Client: My target is bovine nuclear factor of activated T-cells, cytoplasmic 1 (NFATC1): PSLPALDWQLPSHSGPYELRIEVQPKSHHRAHYETEGSRGAVKASAGGHPSVQLHGYVESEPLTLQLFIGTADDRLLRPHAFYQVHRITGKTVSTASHEAVVCSTKVLEIPLLPENNMRATIDCAGILKLRNSDIELRKGETDIGRKNTRVRLVFRVHIPQPNGRTLSLQVASNPIECSQRSA

My starting antibody Fv, numbered sequentially along each chain, is: VH: QVQLQESGPGLVKPSETLSLTCTVSGGSISSYYVHWVRQAPGKGLEWLGVIYYSGSTDYNTPFTSRLTISVDTSKNQFSLKLSSVTAADTAVYYCARGGYRYDWSGYFDYWGQGTLVTVSS VL: EIVLTQSPDFQSVTPKEKVTITCRASQSIGSSIHWYQQKPDQSPKLLIKYASQSFSGIPSRFSGSGSGTDFTLTINSLEAEDAATYYCHQSSSLPYTFGQGTKLEIK

Structure prediction before any mutation:
């Protein structure tokens, strides 16, 4: 019954199912500190917002898409030590979402609906930069947050199987540069 | 059997805060998404907002500055507060379940019986 | 915001007749539409979810159809207890919205 840890490596494709990012985020998103105003939701290069679709799912029950901020430059994909996802609300957002915390990592939960072909538009996600005093380092990590400014959006879905087990898929976006000083 | 019941003062003065609770029996609310819907006398249904199991909320646009929806899991209750009320806020107020964690059902399967709140001097 | 427009606003009907109520969305909502019945002084009661799926315990005379922008609730053999106001409701995007309602009365 327990779901895979966020640093477990998961495939994007298994059996009939594939979790795919249909519209990638822009390569740059200016993150904000908690003490600043929000910089808004992550956008796509051609306008609009990223989108994610689960292919091969033919059941009628909605599923939950998880989103967290992951590393871009590490050998293994894992939750980013210096950035967290931030929930965006307001009149410009049409996609429902809510926040959860998994082992100190903020995760957005977003519906994947059969009536929308299991496709979600990610208009509800921004990126928060943690202050150095708030950073919880994992074993083997160093505190070089000023230079570790690239992230990826990491999406997961957990698909119940007839046998009672759960099939878990993960896909990560193209890297996003979050530094404000980059020119 | 899950049941929802609204309660609160039936009369509220203009400019004051309307405050209601939704008490749930027959189930644990720890995973519920609860919506608030109102209906002015002789009028249709108006969605006000939702609170998710996590405490996150979404509000209908006209209410974002005046509406607060909250949950108290120790009392198995949801609450609605609407500030700065006017006569236009006179309505029957309903709470309804519209999904739960990992079930993004958008339909409202359980409704409270509703409570009339009149805004009058 | 997605506007739902029901038709008709009001209909006086005879028992045993077939009744059709329509709901049109201002933009495509797939099948994310739900139908409720509200009798006088009562809470709404869910009849049909996701355009065509009957909710548990709902009489088979109630059915729904449609996809995209045009949706229909059908009562195939009206009974006296079906006198009520009927609402469609979309859950495709925030904010959720309802149609203005269709009141059915028995002749």
């Amino acid at each position: 019954p327990s779901l895979p840890a966020l640093d477990w490596q998961l495939p994007s494709h298994s059996g009939p199912y594939e979790l795919r990012i249909e519209v990638q985020p822009k390569s740059h998103h200016r993150a904000h500190y908690e003490t600043e105003g929000s910089r808004g939701a992550v956008k796509a290069s051609a306008g609009g917002h990223p989108s994610v679709q689960l292919h091969g799912y033919v059941e009628s029950e909605p599923l939950t898409l998880q989103l967290f901020i992951g590393t871009a430059d590490d050998r293994l994909l894992r939750p980013h030590a210096f950035y967290q996802v931030h929930r965006i609300t307001g009149k410009t957002v049409s996609t429902a979402s809510h926040e959860a915390v998994v082992c100190s990592t903020k995760v957005l939960e977003i519906p994947l609906l059969p009536e929308n072909n299991m496709r979600a538009t990610i208009d509800c996600a921004g990126i928060l930069k943690l202050r150095n005093s708030d950073i919880e380092l994992r074993k083997g990590e160093t505190d070089i947050g000023r230079k570790n400014t690239r992230v990826r959006l990491v999406f997961r879905v957990h698909i119940p199987q007839p046998n009672g087990r759960t099939l878990s898929l993960q896909v990560a976006s193209n890297p996003i540069e979050c530094s404000q000083r980059s020119a | 059997q899950v049941q929802l019941q609204e309660s609160g003062p039936g009369l509220v003065k203009p400019s004051e805060t309307l405050s209601l609770t939704c008490t749930v029996s027959g189930g644990s609310i720890s995973s519920y998404y609860v919506h608030w819907v109102r209906q002015a006398p002789g009028k249709g249904l108006e969605w006000l907002g939702v609170i998710y199991y996590s405490g996150s909320t979404d509000y209908n646009t006209p209410f974002t500055s005046r509406l607060t929806i909250s949950v108290d899991t120790s009392k198995n209750q949801f609450s609605l507060k609407l500030s700065s009320v006017t006569a236009a806020d006179t309505a029957v107020y309903y709470c309804a379940r519209g999904g739960y964690r990992y079930d993004w059902s958008g339909y409202f399967d359980y409704w409270g019986q509703g409570t009339l709140v009149t805004v009058s001097s | 915001e997605i506007v739902l427009t029901q038709s008709p606003d009001f209909q006086s009907v005879t028992p045993k007749e077939k009744v059709t109520i329509t709901c049109r969305a201002s933009q495509s909502i797939g099948s994310s539409i739900h139908w409720y019945q509200q009798k006088p002084d009562q809470s709404p009661k869910l009849l049909i979810k996701y355009a065509s799926q009957s909710f548990s315990g709902i009489p088979s005379r109630f059915s729904g159809s449609g996809s995209g922008t045009d949706f229909t609730l059908t009562i195939n053999s009206l009974e006296a207890e079906d006198a009520a106001t009927y609402y469609c409701h979309q859950s495709s995007s925030l904010p959720y919205t309802f149609g203005q309602g269709t009141k059915l009365e028995i002749k």

Consultant: Every structure and binding effect discussed here is a prediction, and none is a measurement.

Client: I write H: and L: for the binder's heavy and light chains, leaving target residues unprefixed. I need a binder at least as good as the template, meaning the best design so far. Does a mutant with S to F at position H:56, R to Y at H:101 and L to H at L:94 clear that bar?

Consultant: No, it is predicted to fall far short. In the template, H:S56 lies against R87 and H98 and hydrogen-bonds to the E99 backbone, H:R101 forms a salt bridge with E109, and L:L94 pairs backbones with S94 while resting on A96. The mutant cannot be placed reliably on the target, so no single replacement can be blamed.

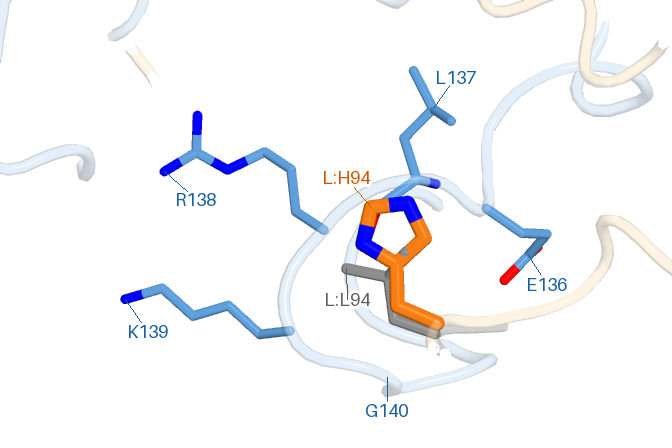
L to H at L:94 near target E136, L137 and R138, with the old binder overlaid on the new pose, the old side chain gray, the new orange and the target blue. Throughout, dashed lines are the polar contacts of just the one model drawn; the text goes by what most predictions agree on, which may be fewer bonds.

Client: Do S to D at position H:56, S to R at H:105 and S to N at L:32 make this a better binder?

Consultant: Yes, a far better one by prediction, and it becomes the template. H:D56 keeps the serine's contacts, and its negative charge plausibly suits neighboring R87. L:N32 trades a hydrogen bond to E115 for one to N116, while lying against E115. Neither residue at H:105 makes a steady contact here. The three replacements share the credit.

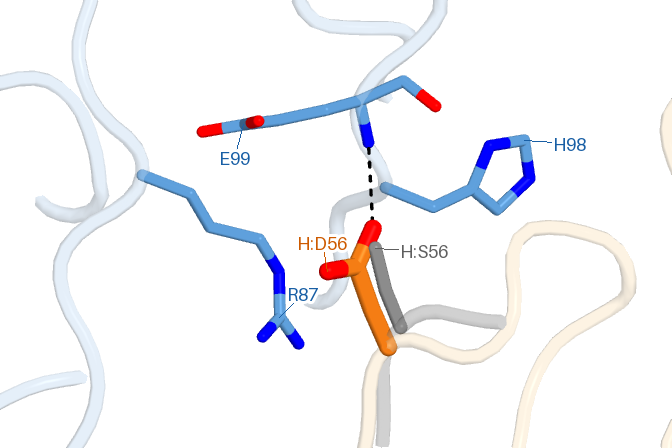
S to D at H:56, with target R87, H98 and E99.

Client: Say whether Y to T at position H:52, R to E at H:101 and Y to R at H:102 hurt or help binding.

Consultant: They are predicted to hurt badly. In the template, H:Y52 rests on H98, H:R101 pairs with E109, and H:Y102 only grazes the target. No dependable pose emerges for the mutant. Removing a ring from H98 and putting an acid near E109 are both plausible causes.

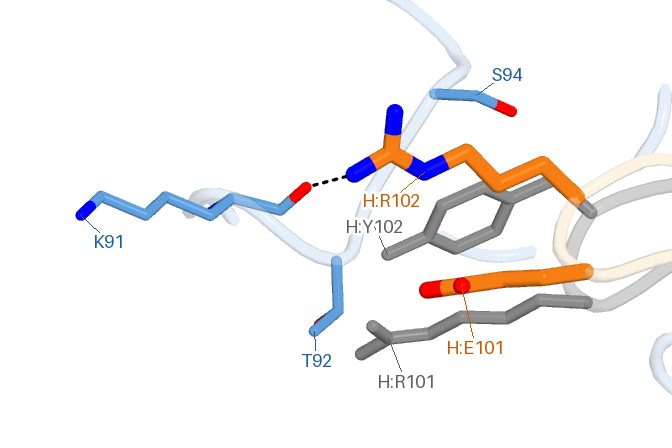
Y to R at H:102 and R to E at H:101, with the old binder overlaid on the new pose near target K91, T92 and S94.

Client: Which direction does binding move with Y to S at position H:33 and Y to E at L:50?

Consultant: Steeply downward, in the prediction. H:Y33 packs against and hydrogen-bonds to H98, and L:Y50 lies against E115; neither successor holds a contact. The H:R101 salt bridge also goes, although H:D56 gains one with R87. Lost ring packing may matter, as may repulsion between L:E50 and E115.

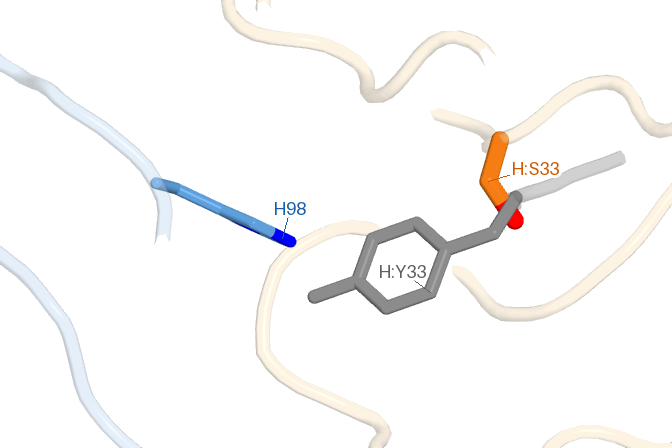
Y to S at H:33, with target H98.

Client: Do Q to K at position L:53, S to Y at L:92 and Y to W at L:96 bring about stronger binding than the template's?

Consultant: Yes, stronger binding is predicted, and all three are carried forward. L:K53 forms a salt bridge with E115 where glutamine has no steady contact. L:Y92 settles against N116, which serine only brushes. L:W96 loses the tyrosine's faint touch on A96, so the added charge pair and packing look the likelier contributors.

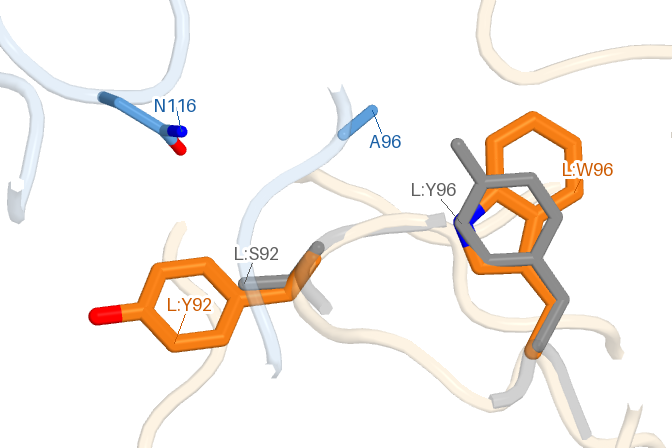
S to Y at L:92 and Y to W at L:96, with target A96 and N116.

Client: Is a mutant with Y to S at position H:102, G to A at H:106 and S to Y at L:91 at least as good as the template?

Consultant: Yes, it is predicted to roughly match it, so the template stays. L:Y91 newly reaches L113 and E115, hydrogen-bonding to the latter, but L:Y50 and L:K53 lose their hold on E115. Position H:102 remains marginal and H:106 makes no steady contact. The gains and losses may cancel.

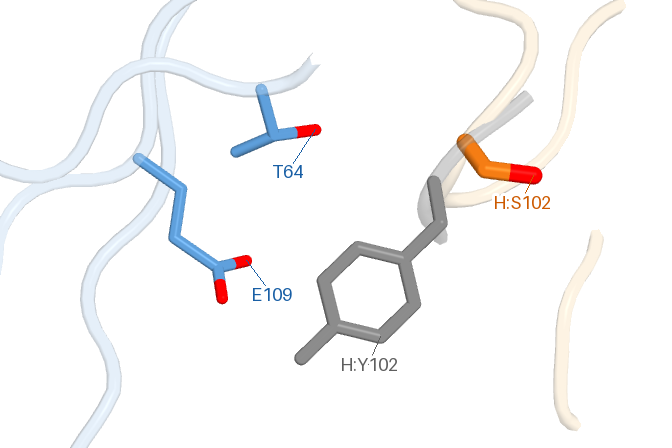
Y to S at H:102, with target T64 and E109.

Client: Does D to Y at position H:56 make this a better binder?

Consultant: No, a far worse one by prediction. Aspartate fits against R87 and H98 and bonds to the E99 backbone, whereas tyrosine leaves no trustworthy pose. This replacement stands alone, and the earlier mutant with phenylalanine here also fares badly, so I infer that the site needs a small polar side chain.

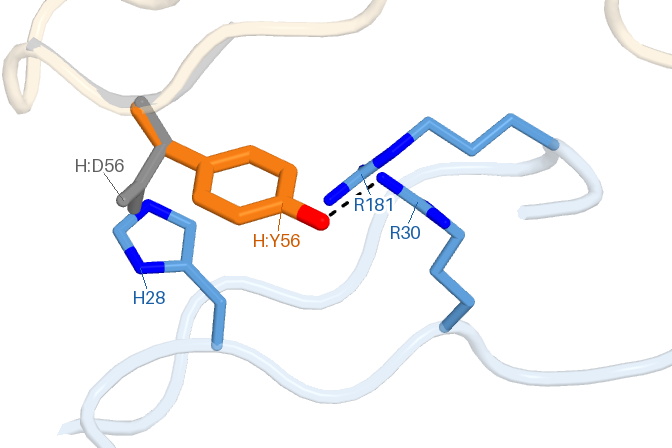
D to Y at H:56, with the old binder overlaid on the new pose near target H28, R30 and R181.

Client: Do K to Q at position L:53 and S to T at L:93 hurt or help?

Consultant: They hurt predicted binding greatly. Glutamine gives up the salt bridge to E115, while threonine touches S94 just as serine does. The lost charge is the obvious suspect, but that bridge also disappears in an earlier mutant that holds level, so I cannot rule out the threonine.

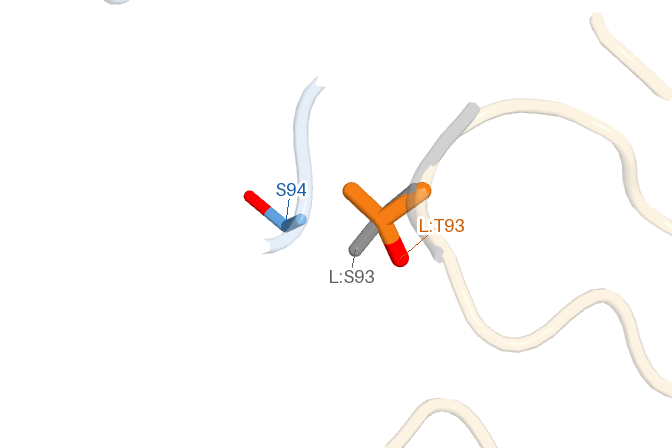
S to T at L:93, with target S94.

Client: Which way does binding move with T to D at position H:61 and Y to T at H:102?

Consultant: Slightly downward, as modelled. Framework residue H:61 touches K91 either way, and the acid gains no salt bridge. H:T102 skims the surface much as tyrosine does. Elsewhere, H:Y33 loses its packing on H98 and H:R101 its bridge to E109, while H:Y52 and H:S54 gain packing. These shifts do not clearly explain the dip.

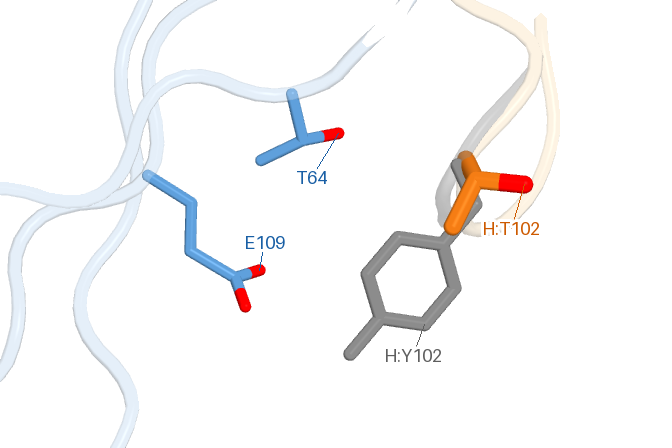
Y to T at H:102, with target T64 and E109.

Client: Do Y to A at position H:107, Y to I at H:110 and S to Y at L:91 bring about stronger binding?

Consultant: No, predicted binding weakens sharply, with no reliable placement. None of the original residues contacts the target steadily, and L:Y91 is tolerated in an earlier mutant. The two heavy-chain tyrosines may support the binding loop or the pairing of the chains, but the contacts cannot establish that.

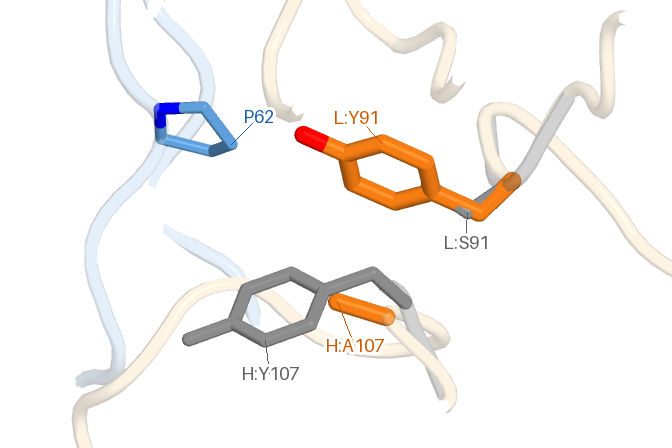
S to Y at L:91 and Y to A at H:107, with the old binder overlaid on the new pose near target P62.

Client: I still need to match the template at least. Does G to Y at position L:30 clear that bar?

Consultant: Yes, it slightly surpasses it in the prediction and becomes the template. Glycine has no steady contact, while tyrosine just reaches E115. A little extra surface at the rim may account for the small gain.

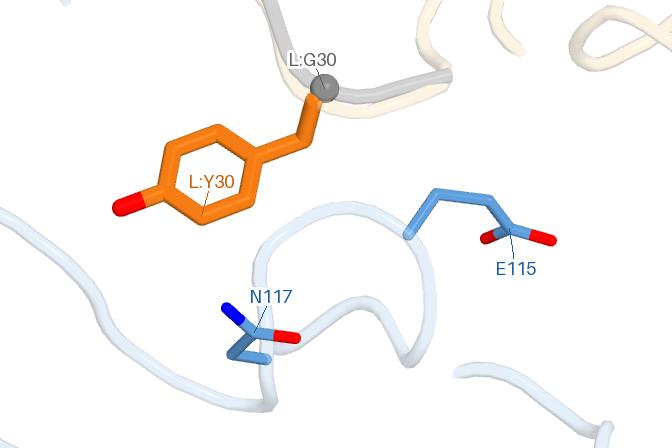
G to Y at L:30, with target E115 and N117.

Client: Does V to W at position H:34 make this a better binder?

Consultant: No, it is predicted to be about the same, and the template stays. Neither side chain engages the target. H:Y52, H:S54 and H:Y102 gain packing around A96 and H98, while H:Y33 loses packing and H:Y53 and H:R101 lose their bonds to E109. It looks like an even trade.

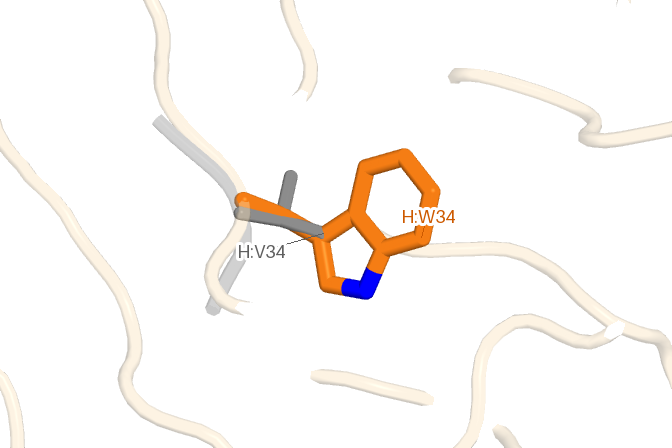
V to W at H:34, with no target residue close enough to draw.

Client: Say whether V to I at position H:50 and S to Y at L:91 hurt or help.

Consultant: They help predicted binding slightly, and both join the template. Position H:50 has no steady contact either way. Unlike serine, L:Y91 spans L113 and E115 and hydrogen-bonds to E115. H:S54 and H:Y102 gain packing, while the H:R101 bridge and two other light-chain contacts with E115 go. This time the L:K53 bridge is not among the losses, which may explain the net benefit.

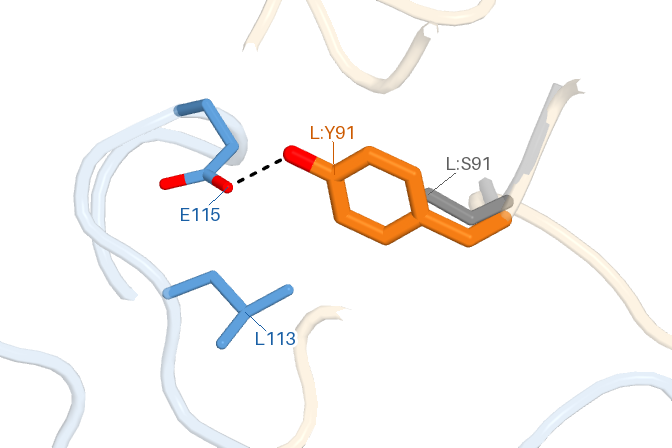
S to Y at L:91, with target L113 and E115.

Client: Which direction does binding move with Y to K at position H:52, Y to T at H:53 and W to M at H:104?

Consultant: Far downward by prediction, leaving no credible pose. All three original rings press on H98. H:Y53 also hydrogen-bonds to E109, and H:W104 bonds to T64 while covering A96, S97 and E109 through P111. Replacing them together probably dismantles the core of the interface.

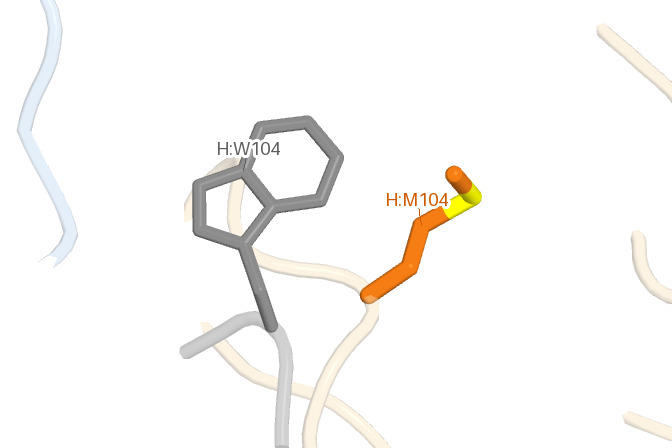
W to M at H:104, with the old binder overlaid on the new pose and no target residue close enough to draw.

Client: Take Y to F at position H:33, V to W at H:34, Y to S at H:102, G to M at H:106 and Y to S at L:50. Does stronger binding result?

Consultant: Yes, slightly stronger as computed, and all five are kept. H:F33 loses the hydrogen bond to H98 and most of the packing, and H:S102 gives up the tyrosine's grip on T64, H98 and E109. Positions H:34 and H:106 still lack steady contacts, and L:50 still only grazes E115. H:S54 gains a hydrogen bond to H98, but the contacts do not really explain the improvement.

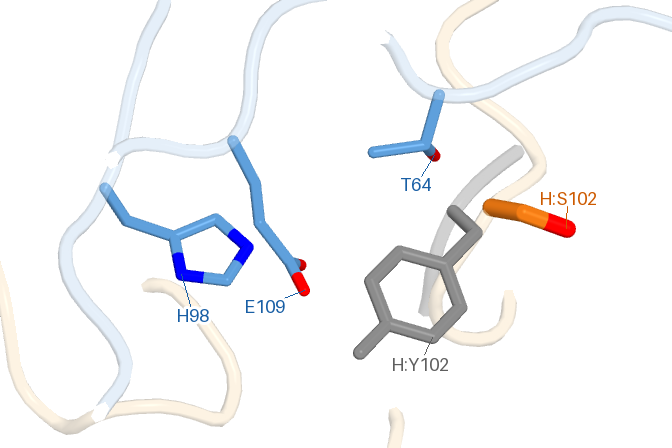
Y to S at H:102, with target T64, H98 and E109.

Client: Is a mutant with Y to F at position H:53 and S to A at L:50 at least as good as the template?

Consultant: Yes, it is expected to bind about equally, so the template stays. H:F53 keeps its ring on H98 but loses the hydrogen bond to E109. Position L:50 remains marginal, and H:F33 gains packing on H98. The hydroxyl at H:53 therefore seems dispensable.

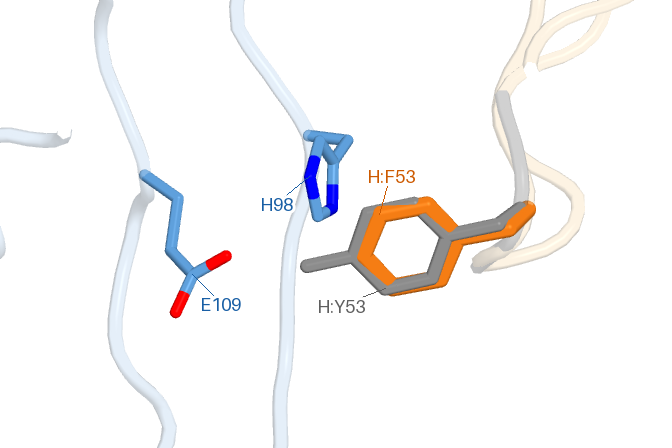
Y to F at H:53, with target H98 and E109.

Client: Which design is best overall?

Consultant: The current template, predicted to bind far better than the start and with a confidently modelled interface: VH: QVQLQESGPGLVKPSETLSLTCTVSGGSISSYFWHWVRQAPGKGLEWLGIIYYSGDTDYNTPFTSRLTISVDTSKNQFSLKLSSVTAADTAVYYCARGGYRSDWRMYFDYWGQGTLVTVSS VL: EIVLTQSPDFQSVTPKEKVTITCRASQSIYSNIHWYQQKPDQSPKLLIKSASKSFSGIPSRFSGSGSGTDFTLTINSLEAEDAATYYCHQYYSLPWTFGQGTKLEIK

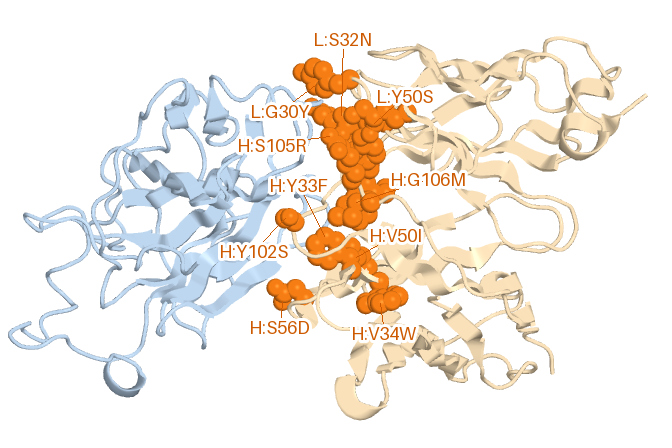
The final complex, with the target pale blue, the binder pale orange and side chains that differ from the start as orange spheres.

Client: What does this target want from a binder?

Consultant: The predictions favor aromatic rings at H:52, H:53 and H:104 around H98, with the tryptophan also reaching T64 and E109 through P111. Beside R87, they favor a small polar residue at H:56, aspartate in the best design despite nearby E99, along with the salt bridge from H:D58.

Around L113, E115 and N116, they favor tyrosines at L:91 and L:92, asparagine at L:32 and, slightly, tyrosine at L:30, while L:L94 holds S94 and A96. Positive charge near E115 also seems welcome: L:K53 supplies the salt bridge earlier, and H:R105 does in the final model.

They disfavor a bulky ring at H:56, stripping the rings around H98, acids facing E109 or E115, and replacing H:Y107 and H:Y110 together. Of these warnings, only the first rests on an isolated replacement; the others are inferred from combined ones.